# Shaping a minibinder around a tryptophan loop

A tryptophan on a loop marks the chosen site of this target, a bacterial SnoaL-like domain-containing protein. Around it lie proline-bearing loops, the N-terminal helix and several positively charged side chains. The starting design, a 72-residue minibinder, meets this surface with its second and third helices.

Target sequence: MYHRIVRSRVLATFAHLNSHDYRSVVDTFSPHITHRFAGDHALGGMRHSRTAAQRWYERLFRLFPDLRFFVENIVVAGLPHHTQVAVQFRVELTDPVGERYENRVAQLIRIKWGKIVHIDLYEDTSKLVRLLTMLSDCGTTEASAAPITD

Starting design: MEDEEEEERKRKRRRAMERIVRLIFAAYKGLSREQKEVATDRIWRALVKFFNEEETEEFSEVWDELYEEEEQ

Modelled complex:
């Protein structure tokens, strides 16, 4: 029962992201969430607050306004006081030269008492950095900005 | 003056929270795995119904402290 509720809520967050409603996703975060995206780039680093995590999602959708998310697998373990979730998903967008871009993402989530307290994201960083470089070369200076940290 | 009174109220609330969580945890720690699943679900539902965000975070912090002590 509990694990099915967790799975359903995780799927709902991806539905929100696909409608660009990242605010509803951020509302599920602890105020003291730790949020990390692997790699040294504009979307990388670690955030230590819900406020900083929200700025990260704002940047994400500024950089990639047509970004789409496709969940492929969800694994849930634990109880309400300590729940671990692993998600495999694919992202798609159109790059600056009009070609299809995709990447596969692993996301590790920790939940305590219904709030997300930690997110750790991994994907093919070489592929993402090349995409960010293309954006920067086309005049999108935020694509080469320092990571959002606090 | 006013800051001292507010800090004293916060300390009293934290101490009350610690007492509540300790009582709940004491009852919880002796349960079987199946019983713990039911208990944590009921605890979670109570937090949603009766506690605001700050109180839930405080509950979670104290719960974690007690859980770590028990692992020692």
């Amino acid at each position: 029962m509990y694990h099915r509720i967790v799975r359903s809520r995780v799927l709902a967050t991806f539905a929100h992201l696909n409608s660009h409603d990242y605010r509803s996703v951020v509302d599920t975060f602890s105020p003291h969430i730790t949020h990390r995206f692997a790699g040294d780039h504009a979307l990388g680093g670690m955030r230590h607050s819900r406020t900083a995590a929200q700025r990260w999602y704002e940047r994400l959708f500024r950089l990639f306004p047509d970004l789409r998310f496709f969940v492929e697998n969800i694994v849930v373990a634990g109880l309400p006081h300590h729940t671990q979730v692993a998600v495999q998903f694919r992202v798609e967008l159109t790059d600056p030269v009009g070609e299809r871009y995709e990447n596969r993402v692993a996301q590790l989530i920790r939940i305590k008492w219904g709030k997300i307290v930690h997110i750790d994201l991994y994907e093919d960083t070489s592929k993402l950095v090349r995409l960010l470089t293309m954006l920067s070369d086309c005049g999108t200076t935020e694509a080469s900005a320092a990571p959002i940290t606090d | 003056m006013e800051d001292e009174e507010e800090e004293e109220r916060k300390r009293k609330r934290r101490r009350a929270m610690e007492r509540i969580v300790r009582l709940i945890f004491a009852a919880y720690k002796g349960l079987s795995r199946e019983q713990k699943e039911v208990a944590t679900d009921r605890i979670w539902r109570a937090l949603v119904k009766f506690f605001n965000e700050e109180e839930t975070e405080e509950f979670s912090e104290v719960w974690d402290e007690l859980y770590e002590e028990e692992e020692q």

All structures and effects described here are predictions from a structural model, and none has been verified by experiment. Each variant makes one replacement in the parent sequence, the best design up to that point, and is compared with it.

## Helix 2 and the tryptophan loop

The first variant has valine in place of the binder's Leu47, which rests against the loop tryptophan, the target's Trp113. By the model, it is less likely to bind, and the parent is kept. No reliable pose emerges, so any explanation is an inference. Valine is shorter than leucine and less at home in a helix, and it may fail to reach the indole ring.

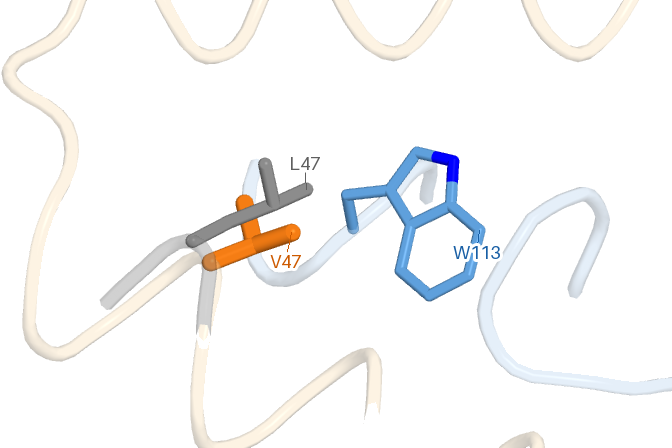
Valine in place of Leu47 near the target's Trp113, with the old side chain gray, the new one orange and the target's residues blue. Only one of the repeated predictions is pictured each time, with dashes for its possible hydrogen bonds; the description keeps to bonds found in a majority of the models.

Next comes alanine in place of Thr40, a helix 2 residue that touches the target's Pro80 and Trp113. The variant ranks about level with the parent, which stays. Alanine keeps the contact with Pro80 and loses the one with Trp113, suggesting that threonine's extra atoms contribute little.

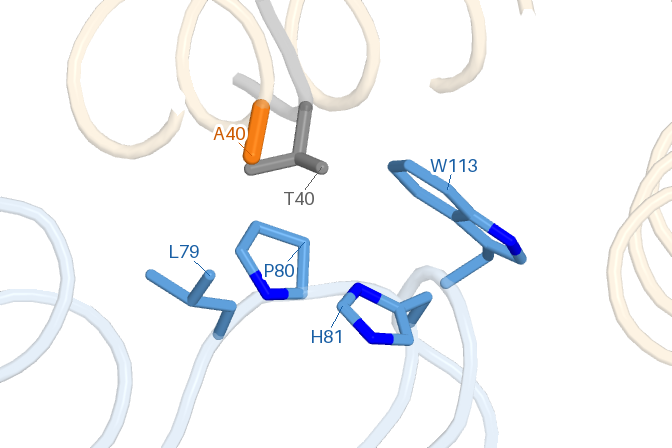
Alanine in place of Thr40, with the target's Leu79, Pro80, His81 and Trp113.

## The charged rim and the centre of the site

On the binder's helix 3, Glu53 lies against the target's Pro31 and forms salt bridges with its Arg50 and Lys115. Asparagine in place of Glu53 is predicted to weaken binding and is set aside. The model cannot place this variant with confidence. A shorter, neutral side chain cannot pair charges with the two basic residues, which is the likely cost.

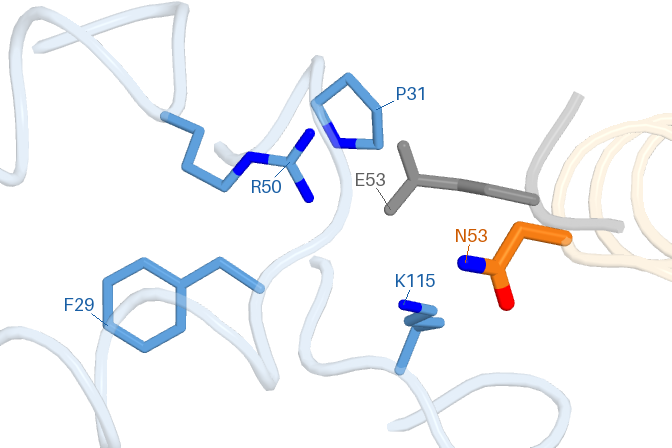
Asparagine in place of Glu53, with the target's Phe29, Pro31, Arg50 and Lys115.

The binder's Trp44 reaches from helix 2 across the site, touching Tyr2, Ile5 and Arg9 of the target's N-terminal helix as well as its Pro80, Trp113 and Gly114. With alanine in place of Trp44, the design is a poorer predicted binder, so the tryptophan remains. The pose becomes uncertain, probably because a methyl group leaves most of that broad surface uncovered.

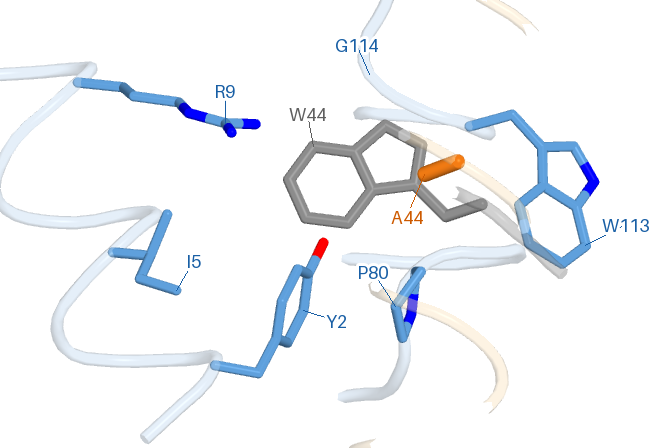
Alanine in place of Trp44, with the target's Tyr2, Ile5, Arg9, Pro80, Trp113 and Gly114.

Another variant puts tryptophan in place of Asp64, a helix 3 residue that lies against the target's Lys112 and makes a salt bridge with it. It ranks worse, leaving the parent unchanged. There is no dependable structure to inspect, and either the lost charge pair or the added bulk could be responsible.

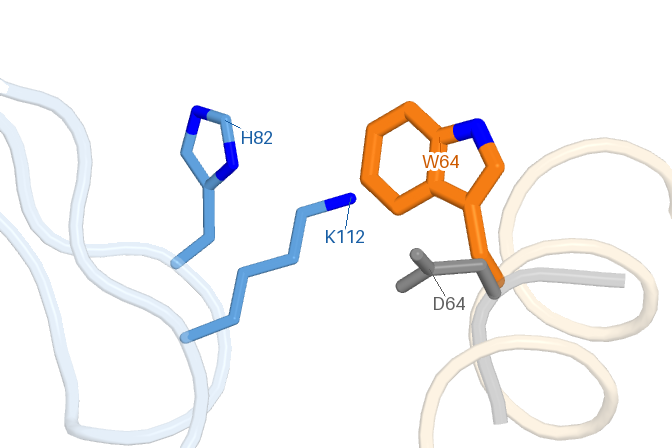
Tryptophan in place of Asp64, laid onto the parent's pose, with the target's His82 and Lys112.

Glu57, also on helix 3, hydrogen-bonds to the target's Ser30 and touches its Pro31. Aspartate in place of Glu57 is expected to reduce affinity and is not adopted. The model finds no convincing arrangement for the complex. Since the charge is unchanged, length may be what matters: one methylene less could pull the carboxylate away from the serine. Aspartate also favors helices less than glutamate does.

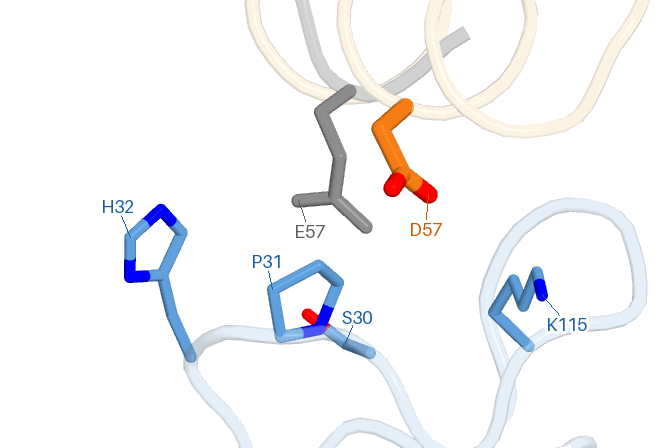
Aspartate in place of Glu57, with the target's Ser30, Pro31, His32 and Lys115.

Back on helix 2, the binder has alanine in place of Ile43, another of the residues nestled against the target's Trp113. The model rates this variant less likely to bind, and isoleucine stays. No trustworthy pose results. Trimming the side chain plausibly opens a gap in the nonpolar surface that receives the indole.

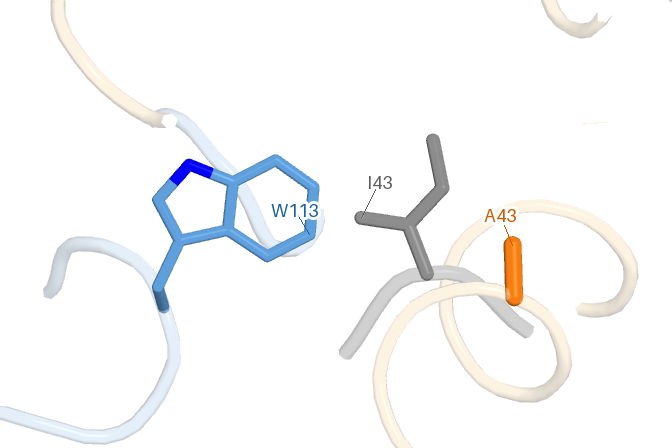
Alanine in place of Ile43, beside the target's Trp113.

Tyrosine in place of Thr40 returns to the binder position that touches the target's Pro80 and Trp113. This replacement ranks worse and is dropped. Its placement on the target is unresolved. Given that alanine is tolerated here, a reasonable reading is that the position has room for a small side chain but not for a large ring.

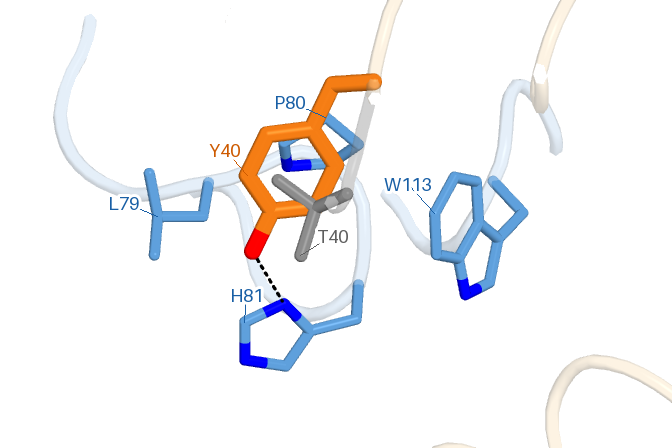
Tyrosine in place of Thr40, with the target's Leu79, Pro80, His81 and Trp113.

## The histidine loop and the N-terminal helix

Toward the end of helix 3, the binder's Tyr67 lies against the target's His81. Histidine in place of Tyr67 is predicted to strengthen binding, and this variant becomes the parent sequence. The new ring only grazes His81, while the binder's Asp64 loses its close packing against the target's Lys112. The contacts do not explain the gain.

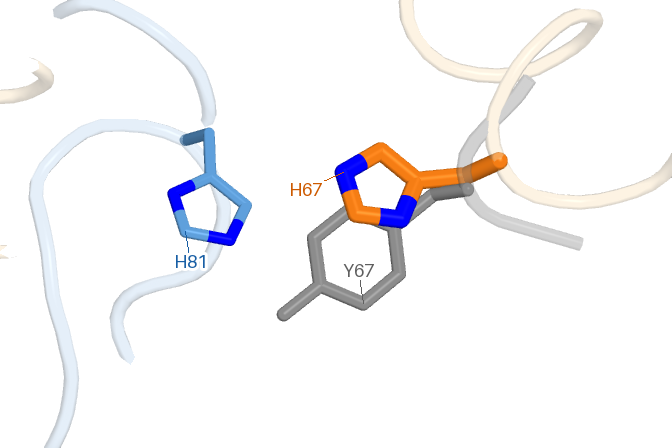
Histidine in place of Tyr67, beside the target's His81.

The following variant, carrying His67, has phenylalanine in place of Asp41, a helix 2 residue that just brushes the target's Pro80. It is a far better predicted binder and takes over as the parent. Phe41 settles against Met1, Tyr2 and Ile5 at the target's N-terminus. These side chains form a largely nonpolar patch that suits a carboxylate poorly, and covering it with an aromatic ring probably accounts for the improvement.

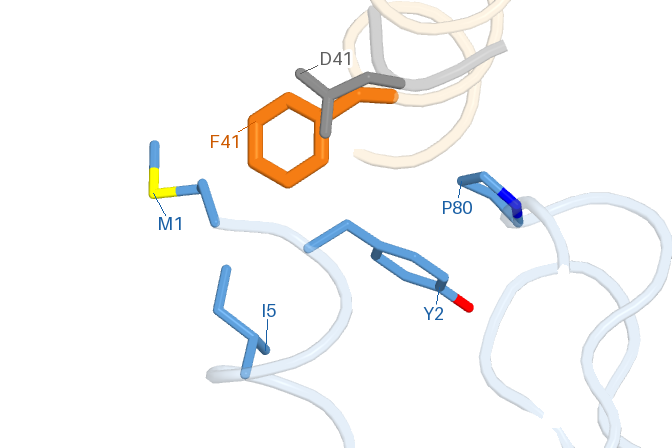
Phenylalanine in place of Asp41, with the target's Met1, Tyr2, Ile5 and Pro80.

In this parent, the binder's Trp44 touches the target's Tyr2, Ile5, Pro80, Trp113 and Gly114. Phenylalanine in place of Trp44 ranks far worse, so the parent stands. The smaller ring loses Ile5 while keeping the other contacts. The binder's Phe41 also leaves Ile5 and picks up the target's Leu79 and Pro80, and the binder's Trp63 loses touch with the target's His81. Aromatic character alone seems insufficient, as the full span of the indole may hold the neighbouring contacts in position.

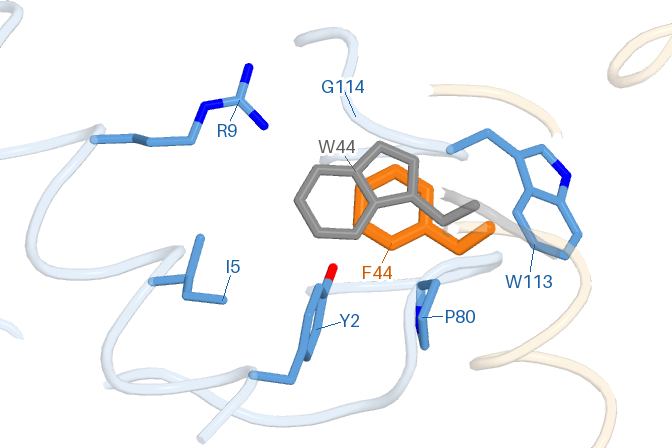
Phenylalanine in place of Trp44, with the target's Tyr2, Ile5, Arg9, Pro80, Trp113 and Gly114.

## The binder's connecting loop and its flanking helices

Asn52 sits in the loop between the binder's helices 2 and 3 and has no consistent contact with the target. Serine in place of Asn52 leaves predicted binding essentially unchanged and is not carried forward. Serine makes no lasting contact either, as might be expected when one small polar residue replaces another away from the interface.

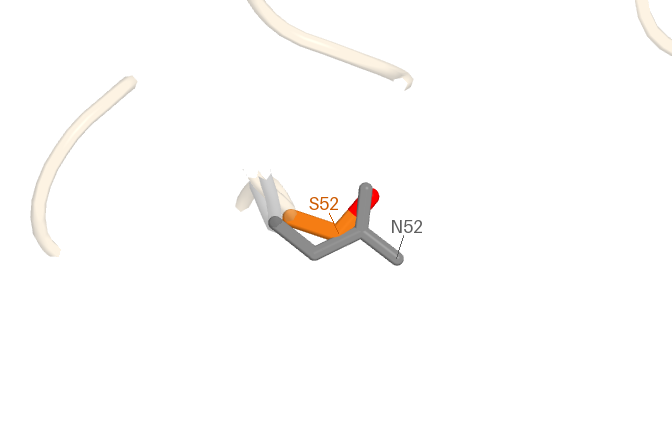
Serine in place of Asn52, with no target residue close enough to be drawn.

Next door, isoleucine in place of Glu53 alters a binder residue that now lies against the target's Pro31 and Lys115 and forms salt bridges with its Arg50 and Lys115. Affinity is expected to fall sharply, and glutamate is retained. Isoleucine still touches Pro31 and Lys115, but the salt bridges are gone. With both a polar and a nonpolar neutral replacement faring poorly, the negative charge is probably what this position needs.

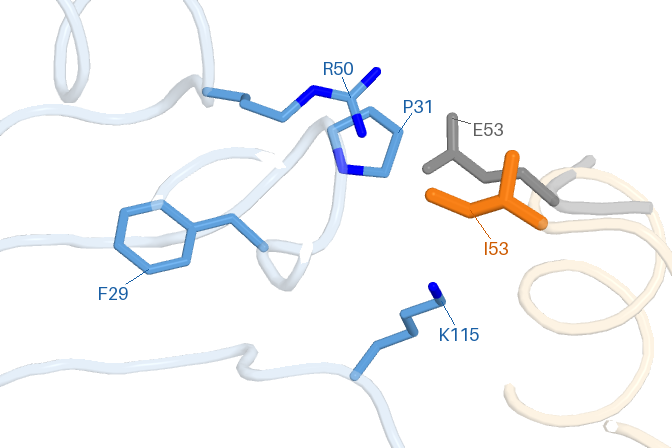
Isoleucine in place of Glu53, with the target's Phe29, Pro31, Arg50 and Lys115.

Asparagine in place of Trp44 revisits the binder residue that spans the target's N-terminal helix, Pro80, Trp113 and Gly114. By the model, this variant is much less likely to bind, and the parent is again kept. Asparagine reaches only Pro80 and Trp113. Like the results for alanine and phenylalanine, this suggests that a smaller side chain cannot fill the space between the target's helix and loops.

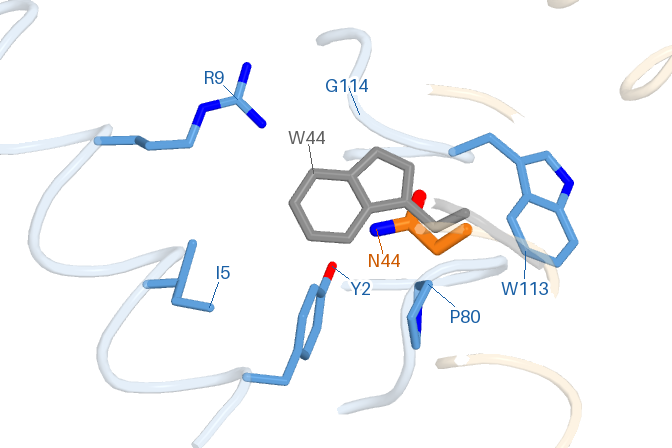
Asparagine in place of Trp44, with the target's Tyr2, Ile5, Arg9, Pro80, Trp113 and Gly114.

From helix 3, the binder's Phe59 presses against the target's Trp113. Tyrosine in place of Phe59 is predicted to weaken binding greatly and is discarded. The ring still meets Trp113, and the binder's Arg45 now comes close to the like-charged Arg9 of the target. That repulsion may contribute, as may the cost of fitting a hydroxyl into nonpolar surroundings, but the contacts do not clearly account for so large a loss.

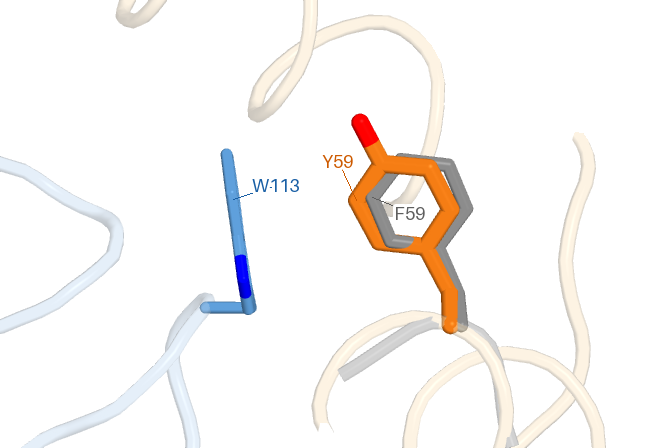
Tyrosine in place of Phe59, beside the target's Trp113.

One helical turn beyond the binder's Trp44, Val48 has no regular partner on the target. Glutamate in place of Val48 is expected to enhance affinity, and the replacement is kept. Glu48 forms a salt bridge with the target's Arg9. Its length and negative charge probably let it engage a residue that valine leaves unpaired.

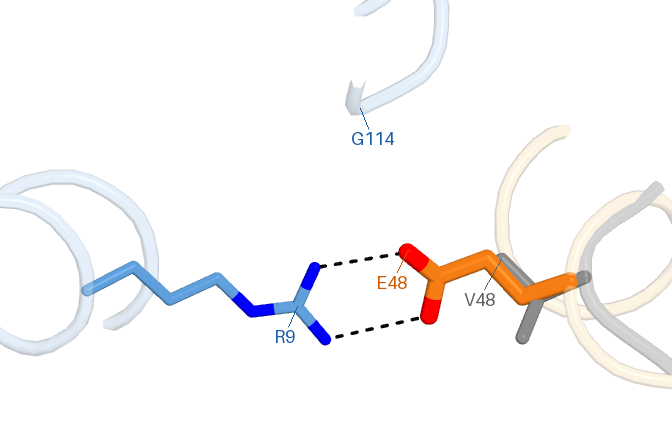
Glutamate in place of Val48, with the target's Arg9 and Gly114.

## The whole interface

The best design overall combines phenylalanine in place of Asp41, glutamate in place of Val48 and histidine in place of Tyr67. It ranks far better than the starting design, and its interface is modelled with confidence.

Final design: MEDEEEEERKRKRRRAMERIVRLIFAAYKGLSREQKEVATFRIWRALEKFFNEEETEEFSEVWDELHEEEEQ

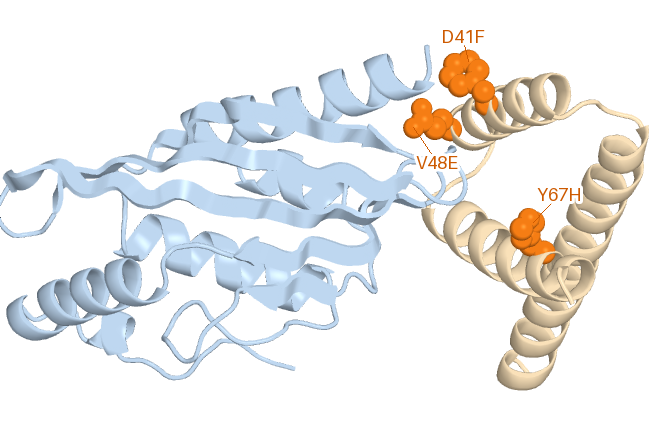
The whole final complex, with the target pale blue, the binder pale orange and the side chains that differ from the start as orange spheres.

The predictions favor a nonpolar cradle for the target's Trp113, formed by the binder's Ile43, Trp44, Leu47, Phe59 and Trp63, though the last of these is untested. Position 44 calls for tryptophan, which also reaches the target's N-terminal helix. Beside it, phenylalanine at position 41 covers the target's Met1, Tyr2 and Ile5 and brings the largest predicted gain.

Around this core, the model favors acidic binder residues: Glu48 for the target's Arg9, Glu53 for its Arg50 and Lys115, Asp64 for its Lys112, and the full length of Glu57 for its Ser30. Histidine is preferred to tyrosine at binder position 67 for reasons that remain unclear, while position 40 accepts alanine and position 52 accepts serine. The binder's Arg45 sits near the target's Arg9 in the final model, a possible repulsion that no variant addresses directly.

The predictions argue against shrinking the binder's side chains at positions 43, 44, 47 and 57, adding a hydroxyl to Phe59, placing a bulky ring at 40 or 64, and removing the negative charge at 53.